# Shaping a minibinder to the helical face of a WXG100 protein

The binder covers a long, mostly helical surface on a WXG100 family type VII secretion target from Actinomycetes. This surface mixes aliphatic and aromatic side chains with polar and charged ones, and the 72-residue minibinder lays two helices along it. All structures here are computed models, and every outcome is a prediction drawn from them.

Target sequence: MPNITVDFEKVNAVSTNLNQVVSSTVPRLTSLQNAVAQLLTSDGGLWLQKSSPTLSAQYKEFNTSVTAAVQNITSFAQQFQNIVAQLRAMDDAITQSSSGS

Starting binder: NLLTEFADAVFEATTEFQDSFDDLVDAYEDLKDAIREYKEDPDAVSDEDVEELLSDFRRARARFEAAIKFFQ

The two are predicted to dock like this:
């Protein structure tokens, strides 16, 4: 029996893991983005920015990158699910075409 | 196997993403704690302490930004 080397369970596990990151880590990322923005604009954050005058601008660029990562991770999860579905359909088709009892 | 190799790379990138995010949360908590300490006693937090904490935050941010590039 050829091991086609596609581990459907590994692909599913990665897709599930990405979905769990999206559902769990993304809300935490959004909360962190807001928390740091508020911290940096508070009186205490202005004190911190005395040591790093460009911190607010650098943080804005970071927030843009985080937003893109969230969207891209969601896309990766969908791609893995689509790949698994396509591979299962191909496996079903091969099984059907080779059926001859 | 290209698909299995890609799945492994995604798993490792996802793990690094989660780990670097946890580091970033820790660095943020340290900044928040330093601000609280400064408000309670301005002499409790030195300029050297602030510089170290900001350096740690920048390093954690850079690690996280590198981790998210995989998913571009």
């Amino acid at each position: 029996m050829p091991n086609i080397t596609v581990d459907f369970e590994k692909v599913n596990a990665v897709s599930t893991n990405l979905n769990q990151v999206v559902s769990s880590t993304v809300p935490r990322l959004t909360s962190l983005q807001n928390a740091v923005a508020q911290l940096l604009t508070s009186d205490g954050g202005l004190w911190l920015q005395k040591s790093s005058p460009t911190l607010s601008a650098q943080y804005k660029e970071f927030n843009t990158s985080v937003t893109a990562a969230v969207q891209n991770i969601t896309s990766f999860a969908q791609q893995f699910q689509n790949i698994v579905a396509q591979l299962r359909a191909m496996d079903d088709a091969i099984t059907q075409s080779s059926s001859g009892s | 196997n290209l698909l299995t190799e890609f799945a492994d790379a995604v798993f490792e990138a996802t793990t690094e993403f989660q780990d670097s995010f946890d580091d970033l949360v820790d660095a943020y908590e340290d900044l928040k704690d330093a601000i609280r300490e400064y408000k309670e006693d301005p002499d409790a937090v030195s300029d050297e302490d602030v510089e170290e904490l900001l350096s740690d935050f920048r390093r954690a941010r850079a690690r996280f930004e590198a981790a998210i590039k995989f998913f571009q």

Substitutions always refer to the binder. Each mutant is compared with the parent sequence, the best design so far, which stays the same unless a replacement is stated.

## The binder's chain ends and the target's Trp47 patch

Q: What does F71Y do at the end of helix 2?

A: Predicted affinity holds steady. Like Phe71, the tyrosine rests against target Asn72, Ile73 and Phe76, so the site appears to accommodate a hydroxyl on the ring.

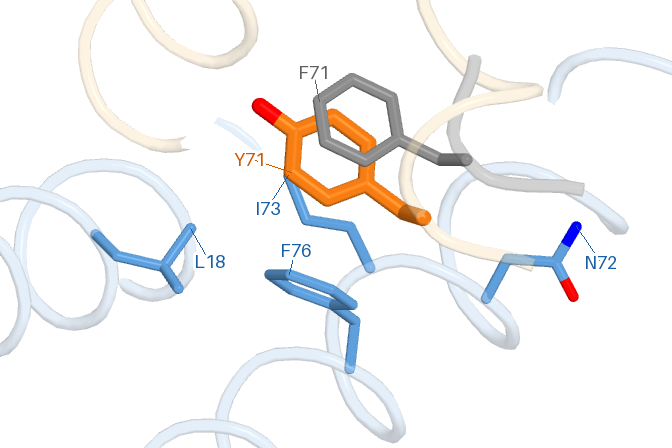
F71Y beside target Asn72, Ile73 and Phe76, with the old side chain gray, the new one orange and target residues blue. Here and below, any dashes link polar atoms that lie close in one sampled model; a bond that most other predictions lack is treated as absent in the text.

Q: How does I35E fare, late in helix 1?

A: Computed binding is about the same. Glutamate keeps isoleucine's contacts with target Leu39 and Trp47, loses Gly44 and Leu48, and hydrogen-bonds to Ser42. That bond may offset the lost packing.

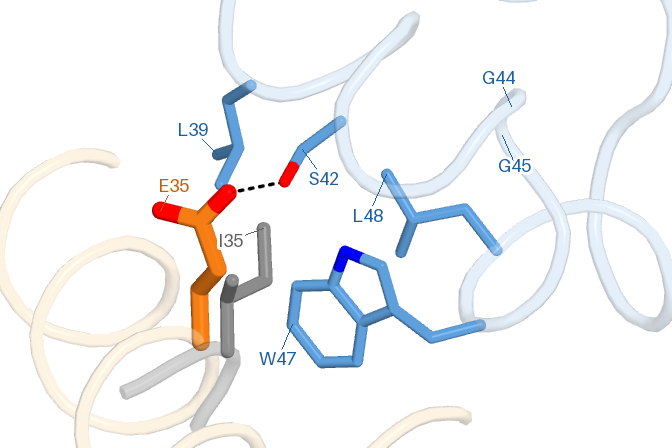
I35E with target Leu39, Ser42, Trp47 and Leu48.

Q: What follows from L3W, at the start of helix 1?

A: The mutant matches the parent sequence in silico. Leucine touches target Val6, Val11 and Leu87, whereas the larger tryptophan meets Phe80, Ile83 and Leu87, exchanging one hydrophobic patch for another.

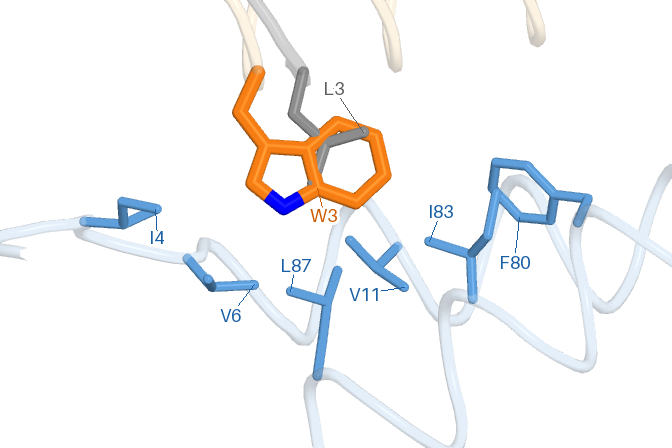
L3W with target Val6, Val11, Phe80, Ile83 and Leu87.

Q: And L3N at the same position?

A: Again, predicted affinity hardly moves. The polar asparagine gives up leucine's packing and only grazes target Asn3, suggesting that position 3 contributes little.

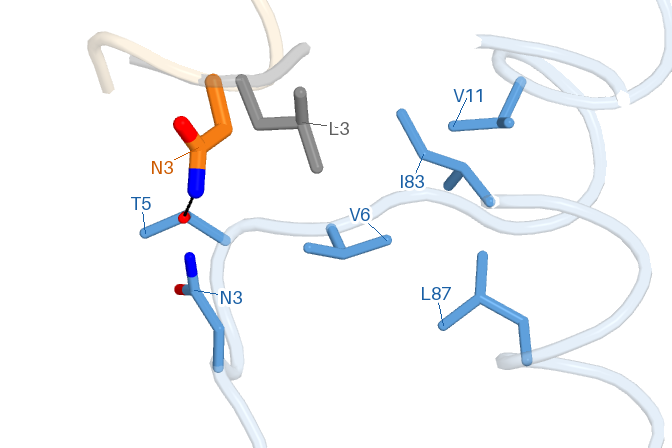
L3N with target Asn3, Val6, Val11 and Leu87.

Q: What happens with F71E?

A: Computed binding goes down. The ring's contacts with target Asn72, Ile73 and Phe76 vanish, and glutamate finds no lasting partner. A charged group is probably a poor match for this largely nonpolar spot.

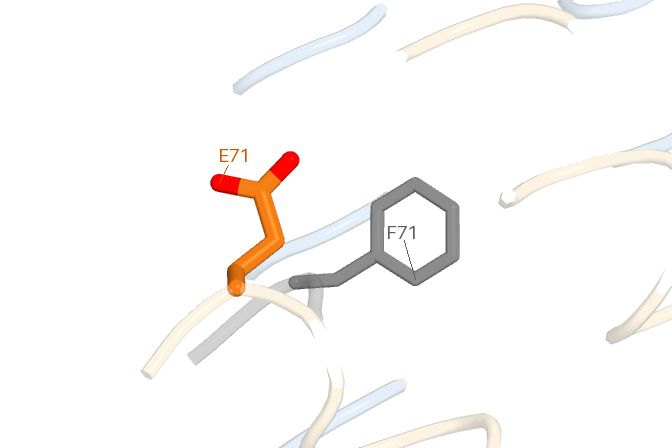
F71E, with the old binder laid onto the new pose.

Q: How does Q72N affect the last residue?

A: The substitution is computed to be neutral. Glutamine only brushes target Asn72, while the shorter asparagine hydrogen-bonds to it and to the backbone of Ala69, which it also packs against. At a chain end, such bonds may do little more than replace bonds to water.

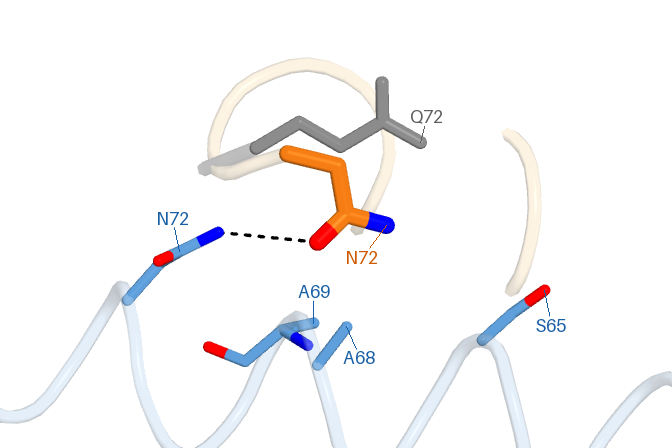
Q72N with target Ala69 and Asn72.

Q: What about N1A, at the opposite end?

A: By the model, the mutant is about as likely to bind. Alanine loses asparagine's hydrogen bond to the backbone of target Thr5, so that bond seems dispensable.

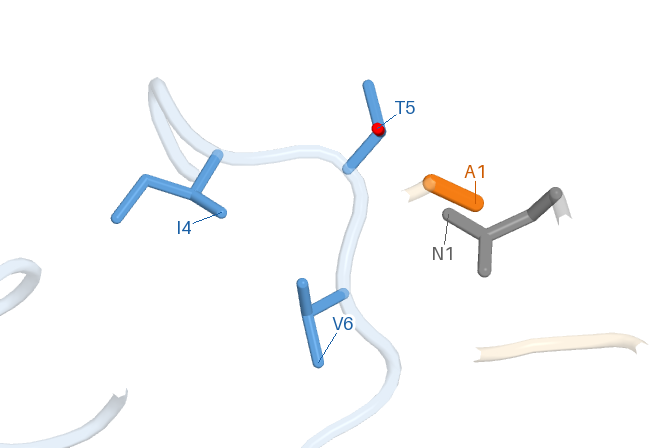
N1A with target Ile4, Thr5 and Val6.

## Along the two binder helices

Q: What does R61Y do in helix 2?

A: It underperforms in silico. Tyrosine packs against target Phe62, as arginine does, and adds a hydrogen bond to its backbone. These local contacts do not explain the drop. Farther off, binder Phe21 loses target Leu32 and binder Tyr28 loses target Leu39, so the rigid ring may shift how the binder sits.

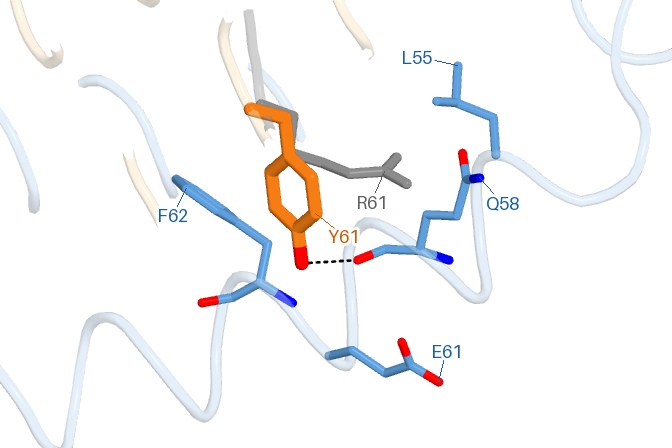
R61Y with target Gln58, Glu61 and Phe62.

Q: How does T14S/F17M fare in the middle of helix 1?

A: Predicted affinity is essentially unchanged. Serine hydrogen-bonds to target Asn17, which threonine only skims. Methionine retains the ring's contacts with target Val21 and Ile73 but not Thr25 or Leu29. A gain and a loss may cancel, though the pair cannot be separated.

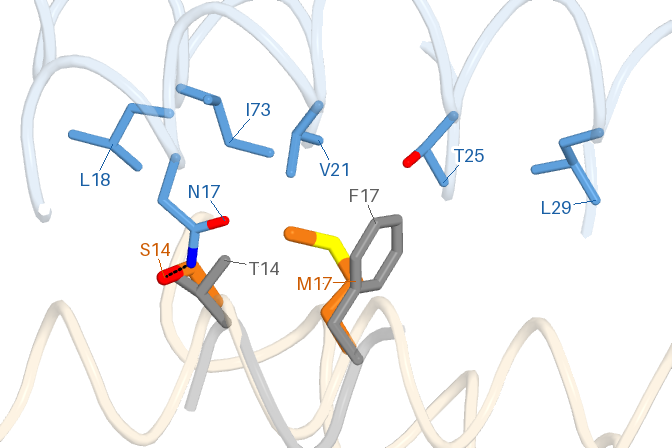
T14S/F17M with target Asn17, Val21, Thr25, Leu29 and Ile73.

Q: What comes of I35V/Y38Q?

A: Computed binding stays level. Valine still reaches target Leu39, Gly44 and Leu48, but both positions let go of Trp47. Binder Lys39 gains a salt bridge to target Asp43, which may compensate.

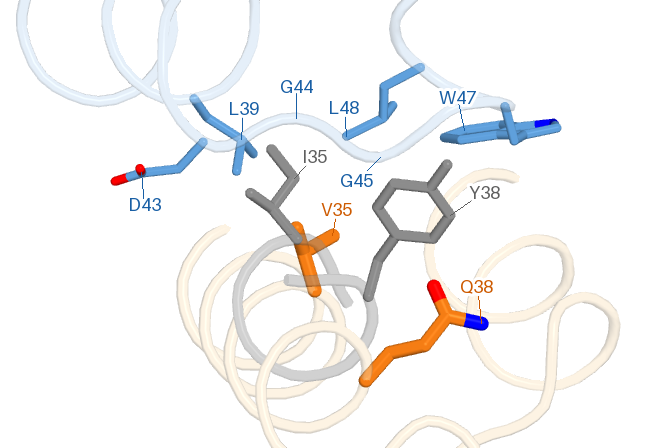
I35V/Y38Q with target Leu39, Asp43, Trp47 and Leu48.

Q: What is the effect of F71Q?

A: Predicted affinity decreases. Glutamine keeps target Asn72 and Ile73, even hydrogen-bonding to the latter's backbone, but loses Phe76. Among the residues tried here, only phenylalanine and tyrosine reach Phe76, which suggests that aromatic packing matters more than simply avoiding charge.

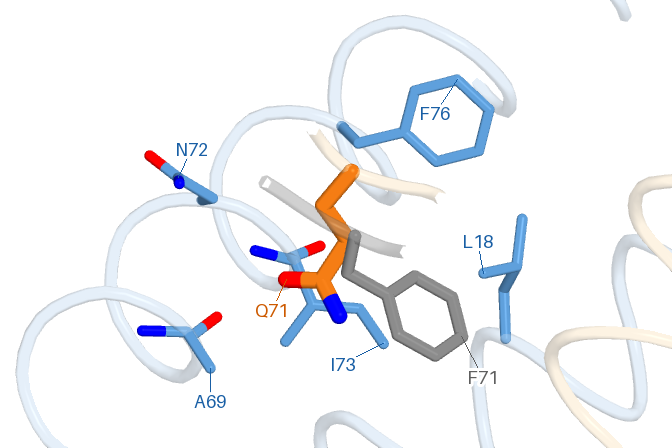
F71Q with target Asn72, Ile73 and Phe76.

## Around the target's Leu39

Q: What does Y28F do in helix 1?

A: The mutant outperforms in silico and becomes the parent sequence. Both rings lie against target Leu32, Ala35, Val36 and Leu39, so new contacts do not account for the gain. These partners are all nonpolar, and removing the hydroxyl probably avoids the cost of burying it without a hydrogen bond.

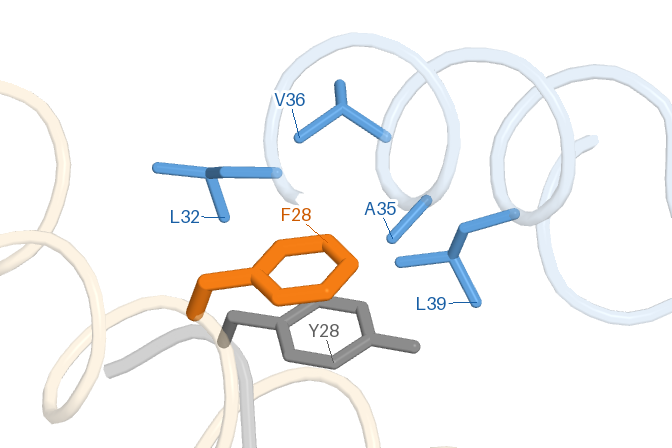
Y28F with target Leu32, Ala35, Val36 and Leu39.

Q: How does L31F/Y38H fare on top of that?

A: Computed binding goes up, and both substitutions join the parent sequence. Leucine scarcely reaches target Leu48, whereas phenylalanine packs against both Leu39 and Leu48. Histidine keeps tyrosine's contact with target Trp47. Elsewhere, binder Lys39 forms a salt bridge with target Asp43, and binder Arg58 hydrogen-bonds to target Gln58. Better hydrophobic filling is a plausible cause, but neither substitution is tested alone.

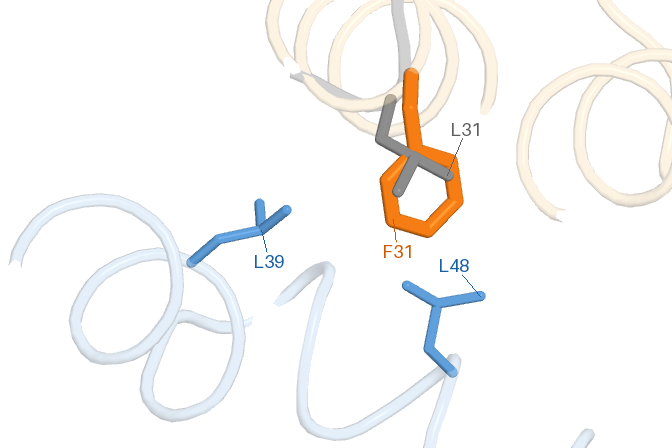
The L31F substitution with target Leu39 and Leu48.

Q: What happens with F31R?

A: This mutant is far less likely to bind, by the model. Arginine abandons target Leu39 and Leu48 and meets Leu55 instead, with no salt bridge to balance its charge. Placing a charge among leucines probably adds a penalty beyond the loss of the ring.

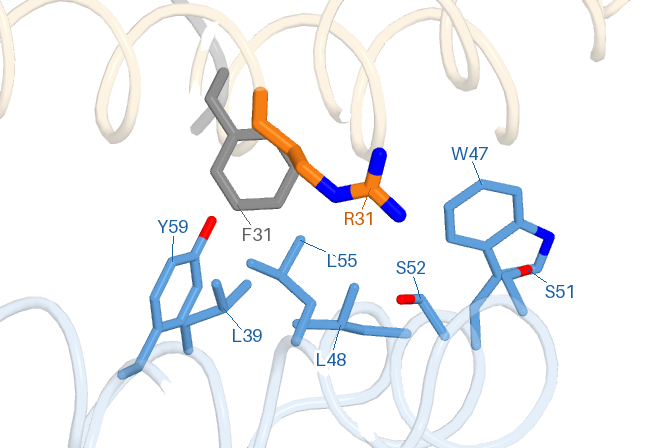
F31R with target Leu39, Leu48 and Leu55.

## Across the target's helical face

Q: What does A7L do early in helix 1?

A: Predicted affinity stays about the same. Leucine extends alanine's contacts with target Val11 and Val14 to include Lys10 and Phe80. Neighboring binder Phe6 loses target Phe76, so the added bulk may merely redistribute packing.

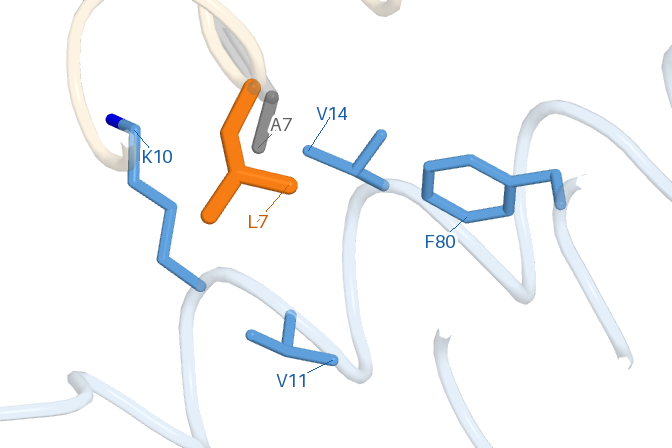
A7L with target Lys10, Val11, Val14 and Phe80.

Q: How does L54N fare in helix 2?

A: It is computed to be unfavorable. Leucine is only marginally in touch with target Leu55, and asparagine with Leu48 and Leu55, so direct contacts explain little. However, binder Lys32, His38 and Arg58 lose target Leu39, Trp47 and Gln58, respectively. Asparagine is polar and a poor helix former, and may unsettle this end of the binder.

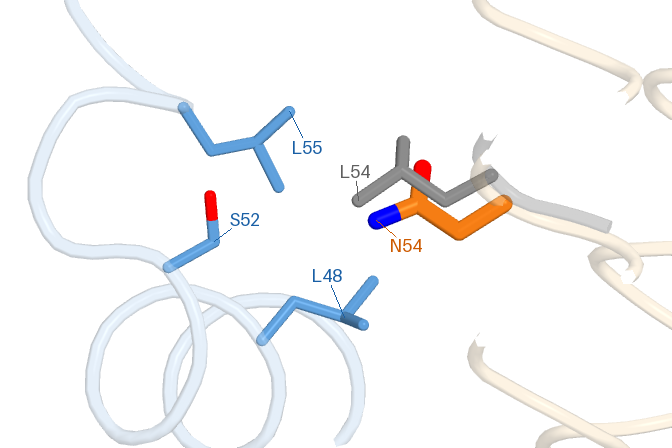
L54N with target Leu48, Ser52 and Leu55.

Q: What follows from F21E, midway along helix 1?

A: The mutant performs like the parent sequence in silico. Glutamate preserves the ring's contacts with target Thr25, Arg28 and Leu29, adding a hydrogen bond to Thr25 and a salt bridge to Arg28. These polar partners probably let it stand in for phenylalanine here.

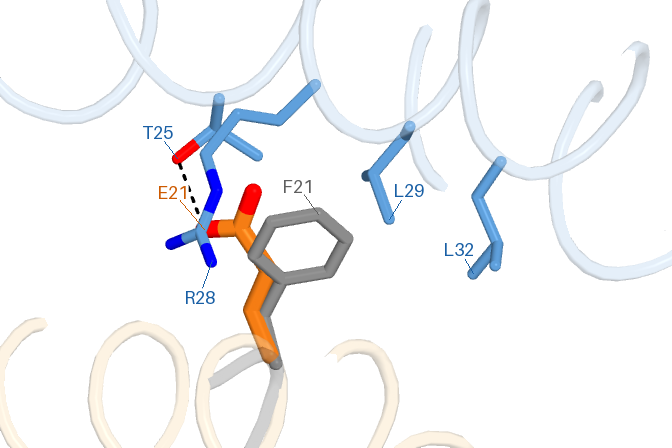
F21E with target Thr25, Arg28 and Leu29.

Q: What is the result of F6R/F11Q?

A: Computed binding shows no clear change. Arginine gives up phenylalanine's packing against target Phe76 and Phe80, only grazing the former, while glutamine maintains position 11's contact with target Val14. Neither ring appears essential, at least when they are replaced together.

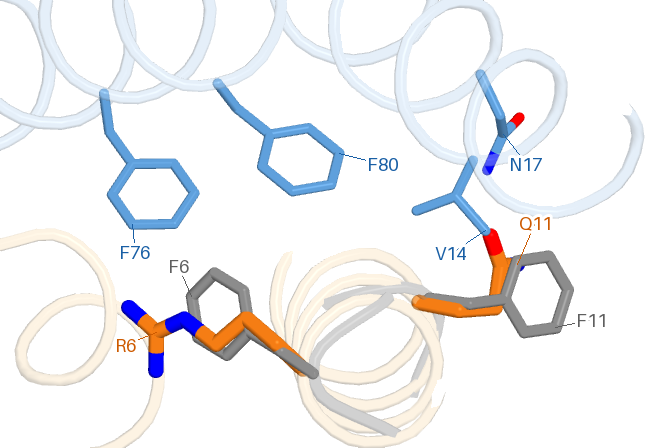
F6R/F11Q with target Val14, Phe76 and Phe80.

## The whole interface

The best design carries Y28F/L31F/Y38H. It outperforms the starting binder in silico by a wide margin, and its interface is predicted with confidence.

Final binder: NLLTEFADAVFEATTEFQDSFDDLVDAFEDFKDAIREHKEDPDAVSDEDVEELLSDFRRARARFEAAIKFFQ

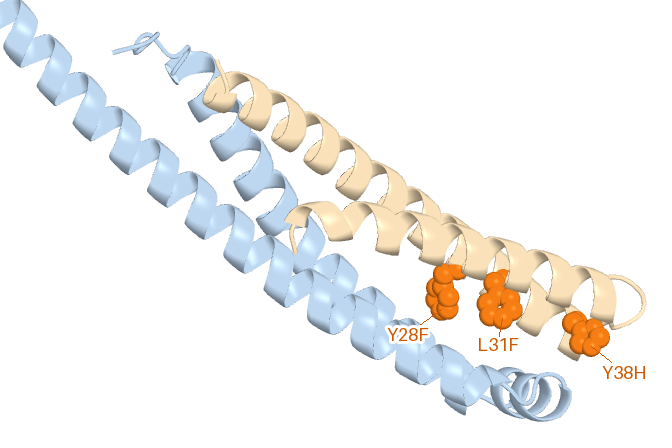
The final complex, with the target pale blue, the binder pale orange and side chains that differ from the start shown as orange spheres.

The predictions favor hydrophobic rings at two sites. Binder Phe28 and Phe31 cover the nonpolar patch formed by target Leu32, Ala35, Val36, Leu39 and Leu48, although the gain with Phe31 is shared with His38 on target Trp47. At the other end, binder position 71 needs an aromatic residue, phenylalanine or tyrosine, against target Ile73 and Phe76. In helix 2, the predictions favor keeping Leu54 and Arg61, which in the final model forms a salt bridge with target Glu61.

The binder's terminal residues and positions 3 and 7 tolerate the changes tried, and glutamate is accepted at 21 and 35, where it finds polar partners. Extra hydrogen bonds alone do not reliably raise predicted affinity. The models advise against a hydroxyl on the ring at 28, asparagine at 54, tyrosine at 61, glutamate or glutamine at 71 and, most strongly, arginine at 31.